# A nanobody against a Myxococcia ANTAR domain-containing protein

The target was an ANTAR domain-containing protein from Myxococcia, possibly one domain of it. Its largely helical site combined hydrophobic side chains with several glutamates.

Target sequence: MTPSDPEKTYDRELGVVEALTAVAQQCPHAGIRSHAETALARLAEGGPEVLPQQAFLVLSTIAGWRGERAQQVKRSLRAFLDKHGGAART

Starting nanobody: QVQLQESGGGLVQAGGSLRLSCAGSGRTSIGYYAAWFRQAPGKEREFVSSIVLSTGLTVYRDSVKGRFTIARDNAANAVYLQMNSLKPEDTAVYYCAAFIDYLDKVYWGQGTQVTVSS

Backbone model:
């Protein structure tokens, strides 16, 4: 990846499941990946109504994850939560 | 506008197989979560199977484990439910549901009838 060039895809807002998947697969901290894996398992078991709670929980754990992908994921989870009555902290 | 369409239902003898398919209209991706539910006459709608399409995680109702398989279509525009070793108690209308996360909305199909004769 060349930072000056083509990959401005980190500006795109991810869907909530896409964002949770990115945490599970790409976050460097194993405990945080485990939270996202659990969120996806809860989605499989309980359906999409679990997503506001799971997105809130995962967002609360990823503050220390840095980089362009991490910022994209944080913005995307926050945007999802805003739509579901869970405002991100200002 | 997304509409889900189920197909593949019909009449089959016990022990037989059917494959149900669920696709989004207009070539729209069905997102990252899909599920099958069913409802027999006089009973409540019940969960059959689900898949998280981004990871391949699947869940099955206990009574269908080993007989039914949910899987993603090649194009990620559809999911299917392969139903083997069918029993009369599998008789129901089968409904597809998908959560299309970039639209932040659950969509339902109108259902397809599965009838298993003894």
């Amino acid at each position: 990846m060349t930072p000056s060039d083509p990959e401005k895809t980190y500006d795109r807002e991810l869907g909530v499941v896409e964002a949770l998947t990115a945490v599970a697969q790409q976050c460097p901290h194993a405990g945080i990946r485990s939270h996202a894996e659990t969120a996806l398992a809860r989605l499989a078991e309980g359906g999409p109504e679990v997503l506001p709670q799971q997105a809130f929980l995962v967002l609360s754990t990823i503050a220390g994850w840095r980089g362009e992908r991490a910022q994209q994921v944080k913005r995307s989870l926050r945007a999802f939560l805003d739509k579901h009555g869970g405002a991100a902290r200002t | 506008q997304v509409q889900l369409q189920e197909s593949g239902g019909g009449l089959v003898q016990a022990g037989g197989s059917l494959r149900l398919s669920c696709a989004g209209s207009g070539r729209t991706s069905i997102g990252y979560y899909a599920a099958w539910f069913r409802q027999a006459p006089g009973k409540e709608r019940e969960f059959v199977s689900s898949i998280v399409l981004s990871t391949g995680l699947t869940v099955y109702r206990d009574s269908v484990k080993g007989r039914f398989t949910i899987a993603r279509d090649n194009a990620a525009n559809a999911v299917y439910l392969q139903m083997n070793s069918l029993k009369p108690e599998d008789t129901a209308v089968y409904y597809c549901a998908a959560f299309i996360d970039y639209l932040d909305k659950v969509y339902w199909g109108q259902g397809t009838q599965v009838t298993v004769s003894s």

Both chains are numbered sequentially, without an antibody numbering scheme. All structures and binding changes were predicted by computation, and none was measured. Each step mutated the parent sequence, meaning the best design up to then.

## The CDR2 face and neighbouring loops

In the first step, Ser50→Trp with Asp101→Met appeared highly detrimental to predicted binding. The binder's Ser50 had hydrogen-bonded to the backbone of target Ala44, and Asp101 to that of Val16, Val17 and Glu18. The variant could not be placed reliably, plausibly because larger hydrophobic side chains could not replace those bonds.

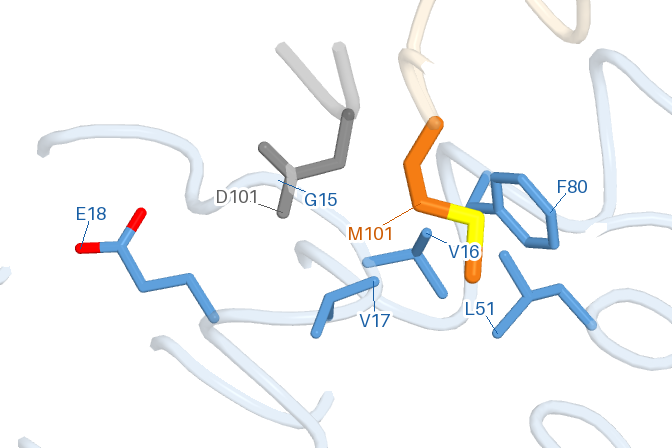
Asp101→Met, overlaid on the parent's pose near target Val16, Val17 and Glu18, with the old side chain gray, the new one orange and target residues blue. These views use one predicted model apiece and draw its polar contacts as dashes; the description keeps to bonds found in a majority of the models.

With Tyr33→Glu, Leu57→Val and Phe99→Trp, the nanobody ended up a far weaker predicted binder. Its Tyr33 had rested on target Leu43, Gly47 and Pro48, Leu57 on Leu40 and Ala41, and Phe99 on Val16, Val17, Pro48 and Leu51. No dependable pose emerged, though charge and altered bulk may both have disturbed this hydrophobic packing.

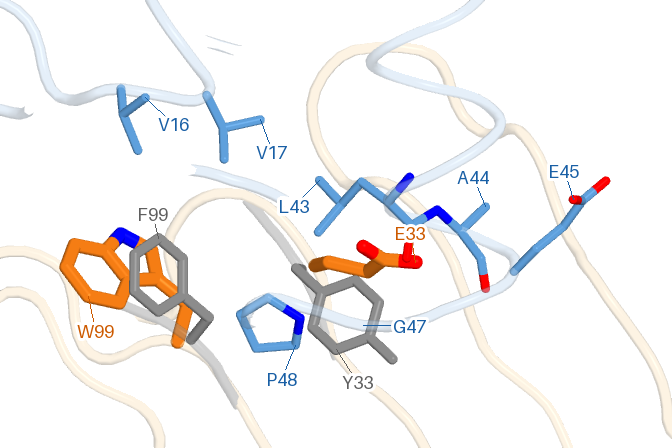
Tyr33→Glu and Phe99→Trp, overlaid on the parent's pose near target Val17, Leu43 and Pro48.

On the next prediction, Leu57→Ile made binding stronger. Isoleucine kept the contacts with target Leu40 and Ala41 and also reached Ala44, so branching nearer the backbone may have suited this helix face. It entered the parent sequence.

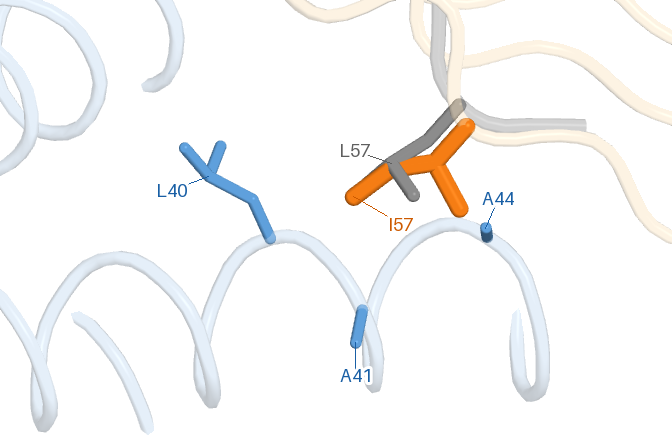
Leu57→Ile beside target Leu40, Ala41 and Ala44.

Gly31→Asp with Phe99→Leu reduced predicted binding. Binder position 31 had no lasting target contact either way, while Leu99 only grazed target Val17 and Leu51. Losing the ring's broad packing was the likelier cause.

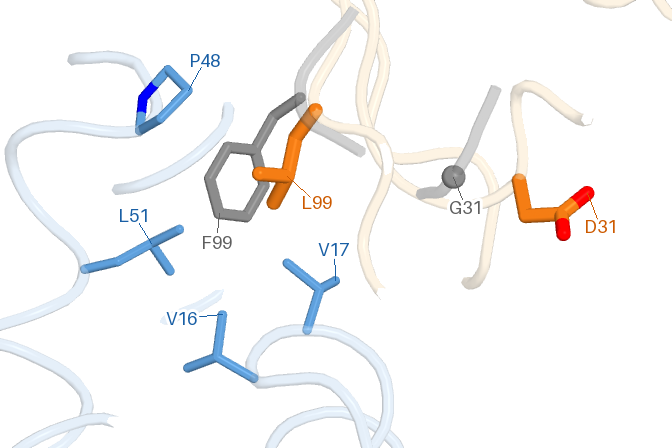
Phe99→Leu and Gly31→Asp, with target Val16, Val17, Pro48 and Leu51.

For predicted binding, Ser54→Thr with Thr55→Val was beneficial. The binder's Thr54 preserved the hydrogen bond and packing with target Thr21, and Val55 settled against Leu40, which threonine had only brushed. Replacing a hydroxyl with a methyl beside a leucine made chemical sense, although neither mutation was tested alone. Both were kept.

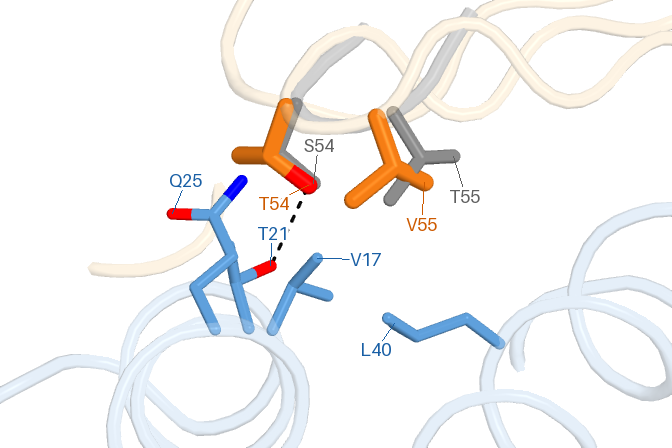
Ser54→Thr and Thr55→Val near target Thr21, Gln25 and Leu40.

Predicted binding after Ser50→Thr, Thr54→Ile and Val106→Pro was far worse than the parent's. The pose was uncertain, leaving only suspects: Ile54 lacked a hydroxyl for target Thr21, Thr50 added bulk beside Ala44, and proline might have distorted the binder where Val106 had met Pro48.

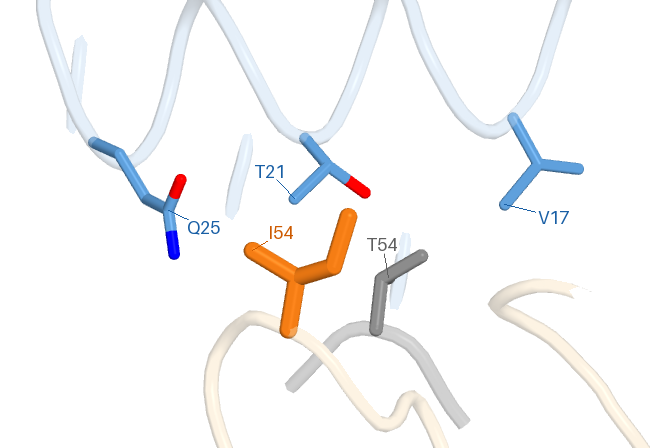
Thr54→Ile near target Val17, Thr21 and Gln25.

Tyr33→Phe, Ile57→Trp and Asp101→Leu appeared very damaging to predicted binding. No convincing complex formed. Leucine removed the binder's negative charge near target Glu18 but also gave up the backbone hydrogen bonds, and tryptophan may have been too large against Leu40 and Ala41.

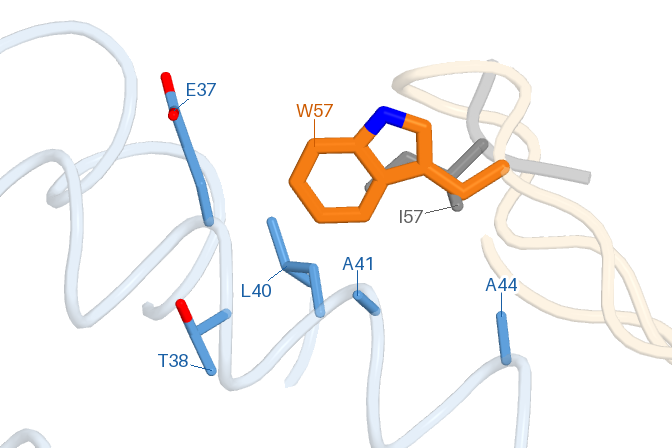
Ile57→Trp near target Leu40, Ala41 and Ala44.

Swapping in Tyr33→Gln, Ile57→Arg and Phe99→His gave a much weaker predicted binder. Each put a more polar side chain against hydrophobic target surface around Leu40, Leu43 or Pro48. That seemed a poor match, but without a trustworthy pose the effects could not be separated.

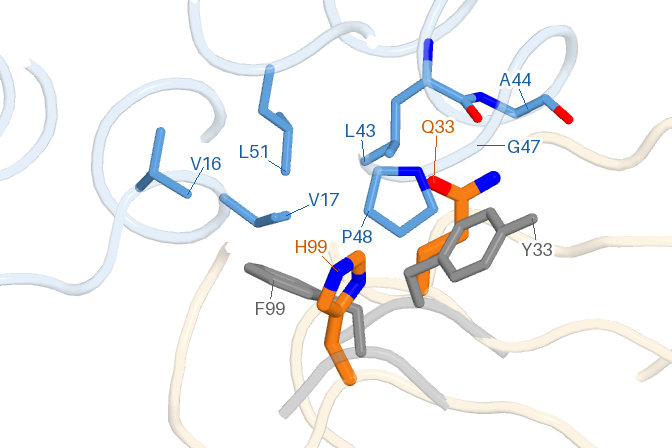
Tyr33→Gln and Phe99→His, overlaid on the parent's pose near target Val17, Leu43 and Pro48.

## The flanks and centre of the site

By prediction, Tyr32→His, Val52→Ile and Val106→Ile left binding about the same. The binder's His32 still lay against target Val17 and Glu18, Ile52 against Leu43 and Ala44, and Ile106 against Pro48, although Asp101 lost its bond to Val16. These conservative changes found no new partners, and the parent stayed.

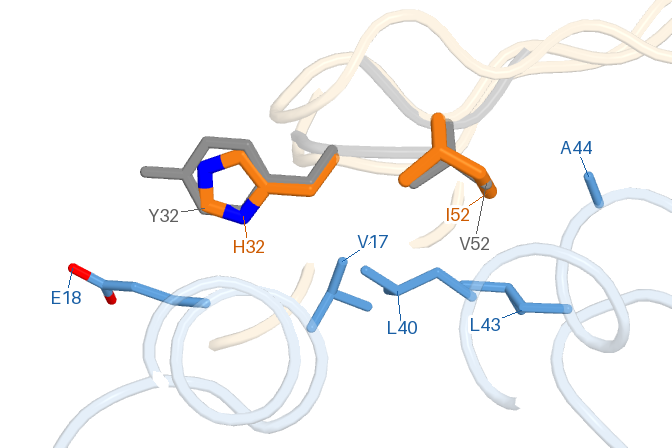
Val52→Ile and Tyr32→His, with target Val17, Glu18, Leu43 and Ala44.

Ser29→Val with Asp104→Tyr did essentially nothing to predicted binding. Binder position 29 still made no sustained contact. Tyr104 kept aspartate's packing on target Phe80 and His84 and added Leu51 and Pro52, but lost the hydrogen bond to His84, perhaps an even trade. Neither mutation was retained.

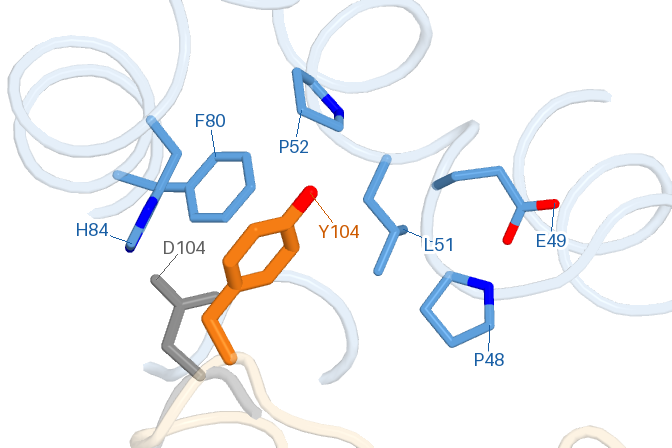
Asp104→Tyr among target Leu51, Pro52, Phe80 and His84.

Ser50→Thr, Val52→Ile and Val59→Leu were very harmful to predicted binding. The binder's Thr50 touched target Ala44 without serine's hydrogen bond, and Leu59 kept Glu45 but lost Ala44. Asp104 exchanged its His84 bond for a salt bridge to target Lys83. Since Ile52 held its contacts and had been tolerated earlier, suspicion fell on positions 50 and 59.

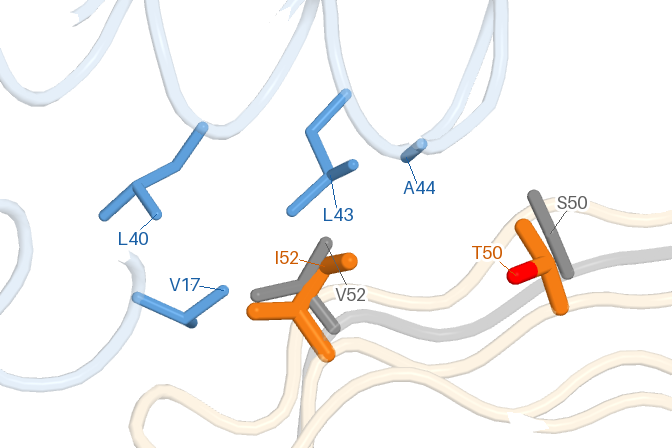
Val52→Ile and Ser50→Thr near target Leu40, Leu43 and Ala44.

With Tyr33→Lys alone, predicted binding fell far below the parent's. Lysine hydrogen-bonded to the backbone of target Leu43 and Gly46 and touched Ala44, but abandoned the ring's packing on Leu43, Gly47 and Pro48. The binder's Phe99 also lost Val16 and Val17, suggesting that tyrosine had supported the surrounding interface.

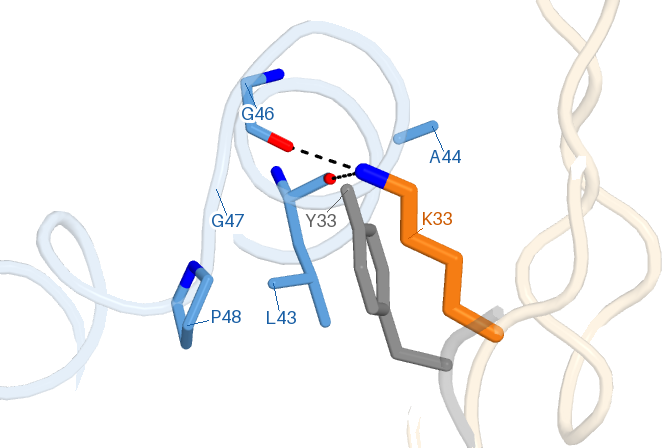
Tyr33→Lys near target Leu43, Gly46 and Pro48.

## CDR3 and its surroundings

Val59→Leu, Phe99→Glu and Asp104→Asn appeared severely detrimental to predicted binding. The binder's placement was unreliable. Burying a carboxylate where its Phe99 had met target Val16, Val17 and Leu51 would probably be costly, though the changes beside Ala44 and His84 could also have contributed.

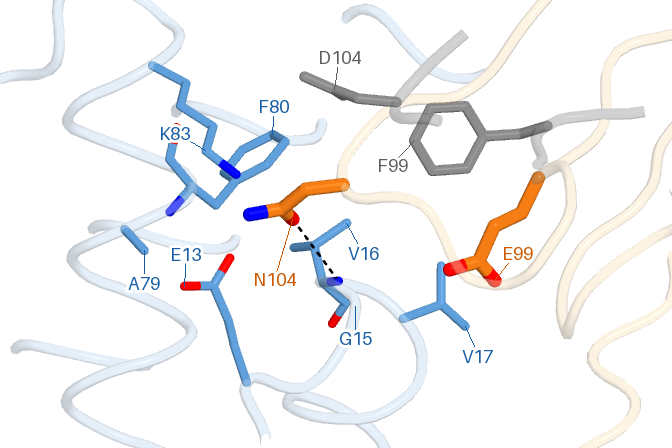
Asp104→Asn and Phe99→Glu, with target Val16, Val17 and Phe80.

Combining Gly31→Asp, Phe99→Leu and Asp104→Tyr gave a stronger predicted binder. Its Asp31 made no persistent contact, and Leu99 packed only on target Pro48. Tyr104, however, covered Pro48, Leu51, Pro52, Phe80 and His84 and hydrogen-bonded to the Pro48 backbone, while the backbone of Thr54 gained a bond to target Gln25.

The first two mutations had fared worse in an older parent, and Tyr104 had brought no gain alongside Phe99. Perhaps the smaller leucine gave tyrosine room to settle. All three were carried forward.

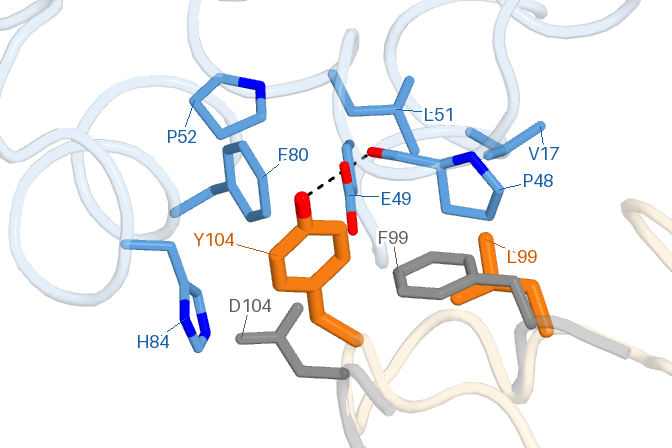
Asp104→Tyr and Phe99→Leu near target Pro48, Leu51, Phe80 and His84.

On this new parent, Asp101→Ser with Tyr102→Phe was predicted to weaken binding. The binder's Phe102 packed on target Glu13, Leu14 and Gly15, where tyrosine had only skimmed Gly15. Ser101 lost all steady contact, however, and the bond to target Gln25 disappeared. The new packing apparently could not replace aspartate's backbone bonds.

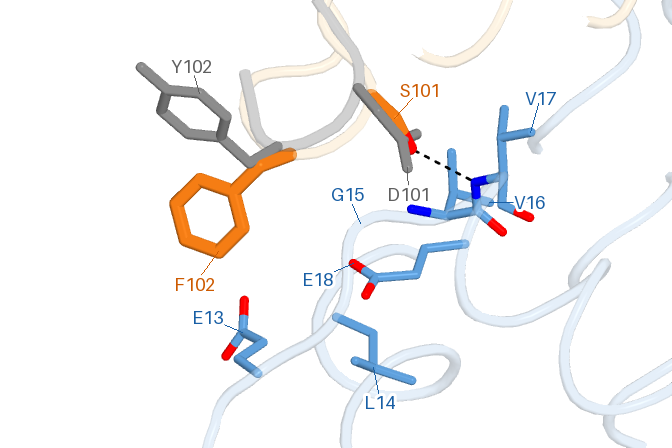
Asp101→Ser and Tyr102→Phe along target Glu13 to Glu18.

Tyr33→Trp, Leu99→Val and Asp101→Phe sharply reduced predicted binding. The binder's Trp33 and Val99 kept their predecessors' partners, but Phe101 merely leaned on target Glu18, without hydrogen bonds. Val52 lost target Leu40, and Thr54 lost Gln25. Removing aspartate was the most evident explanation, though it was not isolated.

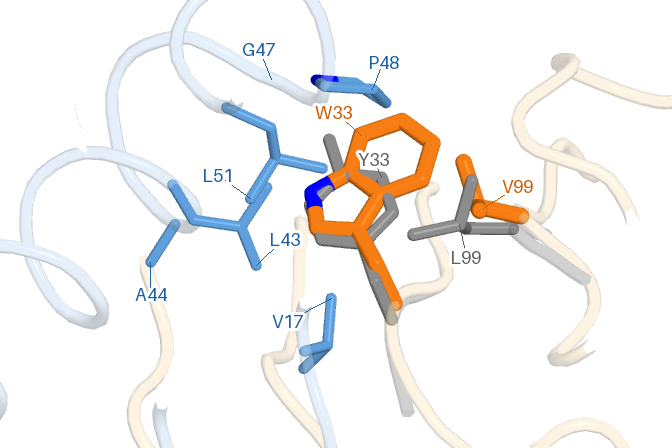
Tyr33→Trp and Leu99→Val near target Leu43, Gly47 and Pro48.

## What the target wants

The best design carried Gly31→Asp, Ser54→Thr, Thr55→Val, Leu57→Ile, Phe99→Leu and Asp104→Tyr. It had a confidently modelled interface and far better predicted binding than the starting nanobody.

Final sequence: QVQLQESGGGLVQAGGSLRLSCAGSGRTSIDYYAAWFRQAPGKEREFVSSIVLTVGITVYRDSVKGRFTIARDNAANAVYLQMNSLKPEDTAVYYCAALIDYLYKVYWGQGTQVTVSS

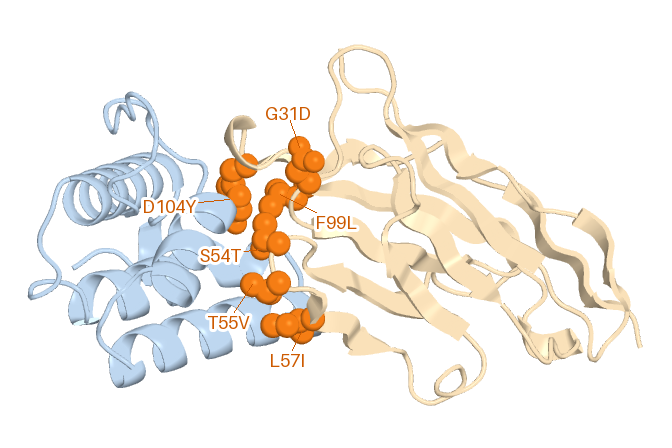
The final complex, with the target pale blue, the binder pale orange and side chains that differ from the start as orange spheres.

The predictions favored compact hydrophobic side chains along the target helix bearing Leu40 and Ala44: binder Val52, Val55, Ile57 and Val59. Around target Pro48 they favored Tyr33, with Leu99 and Tyr104 as a pair extending the interface to Phe80 and His84.

They also favored small polar anchors: binder Ser50 for the Ala44 backbone, a hydroxyl at 54 for Thr21, and Asp101 for the Val16 to Glu18 backbone, despite the nearby like charge. Binder positions 32, 52 and 106 tolerated conservative changes.

The predictions argued against putting charge on the hydrophobic patches or replacing Ser50, Asp101 or Tyr33. Every variant changing one of these three fared worse, although only Tyr33 was tested on its own.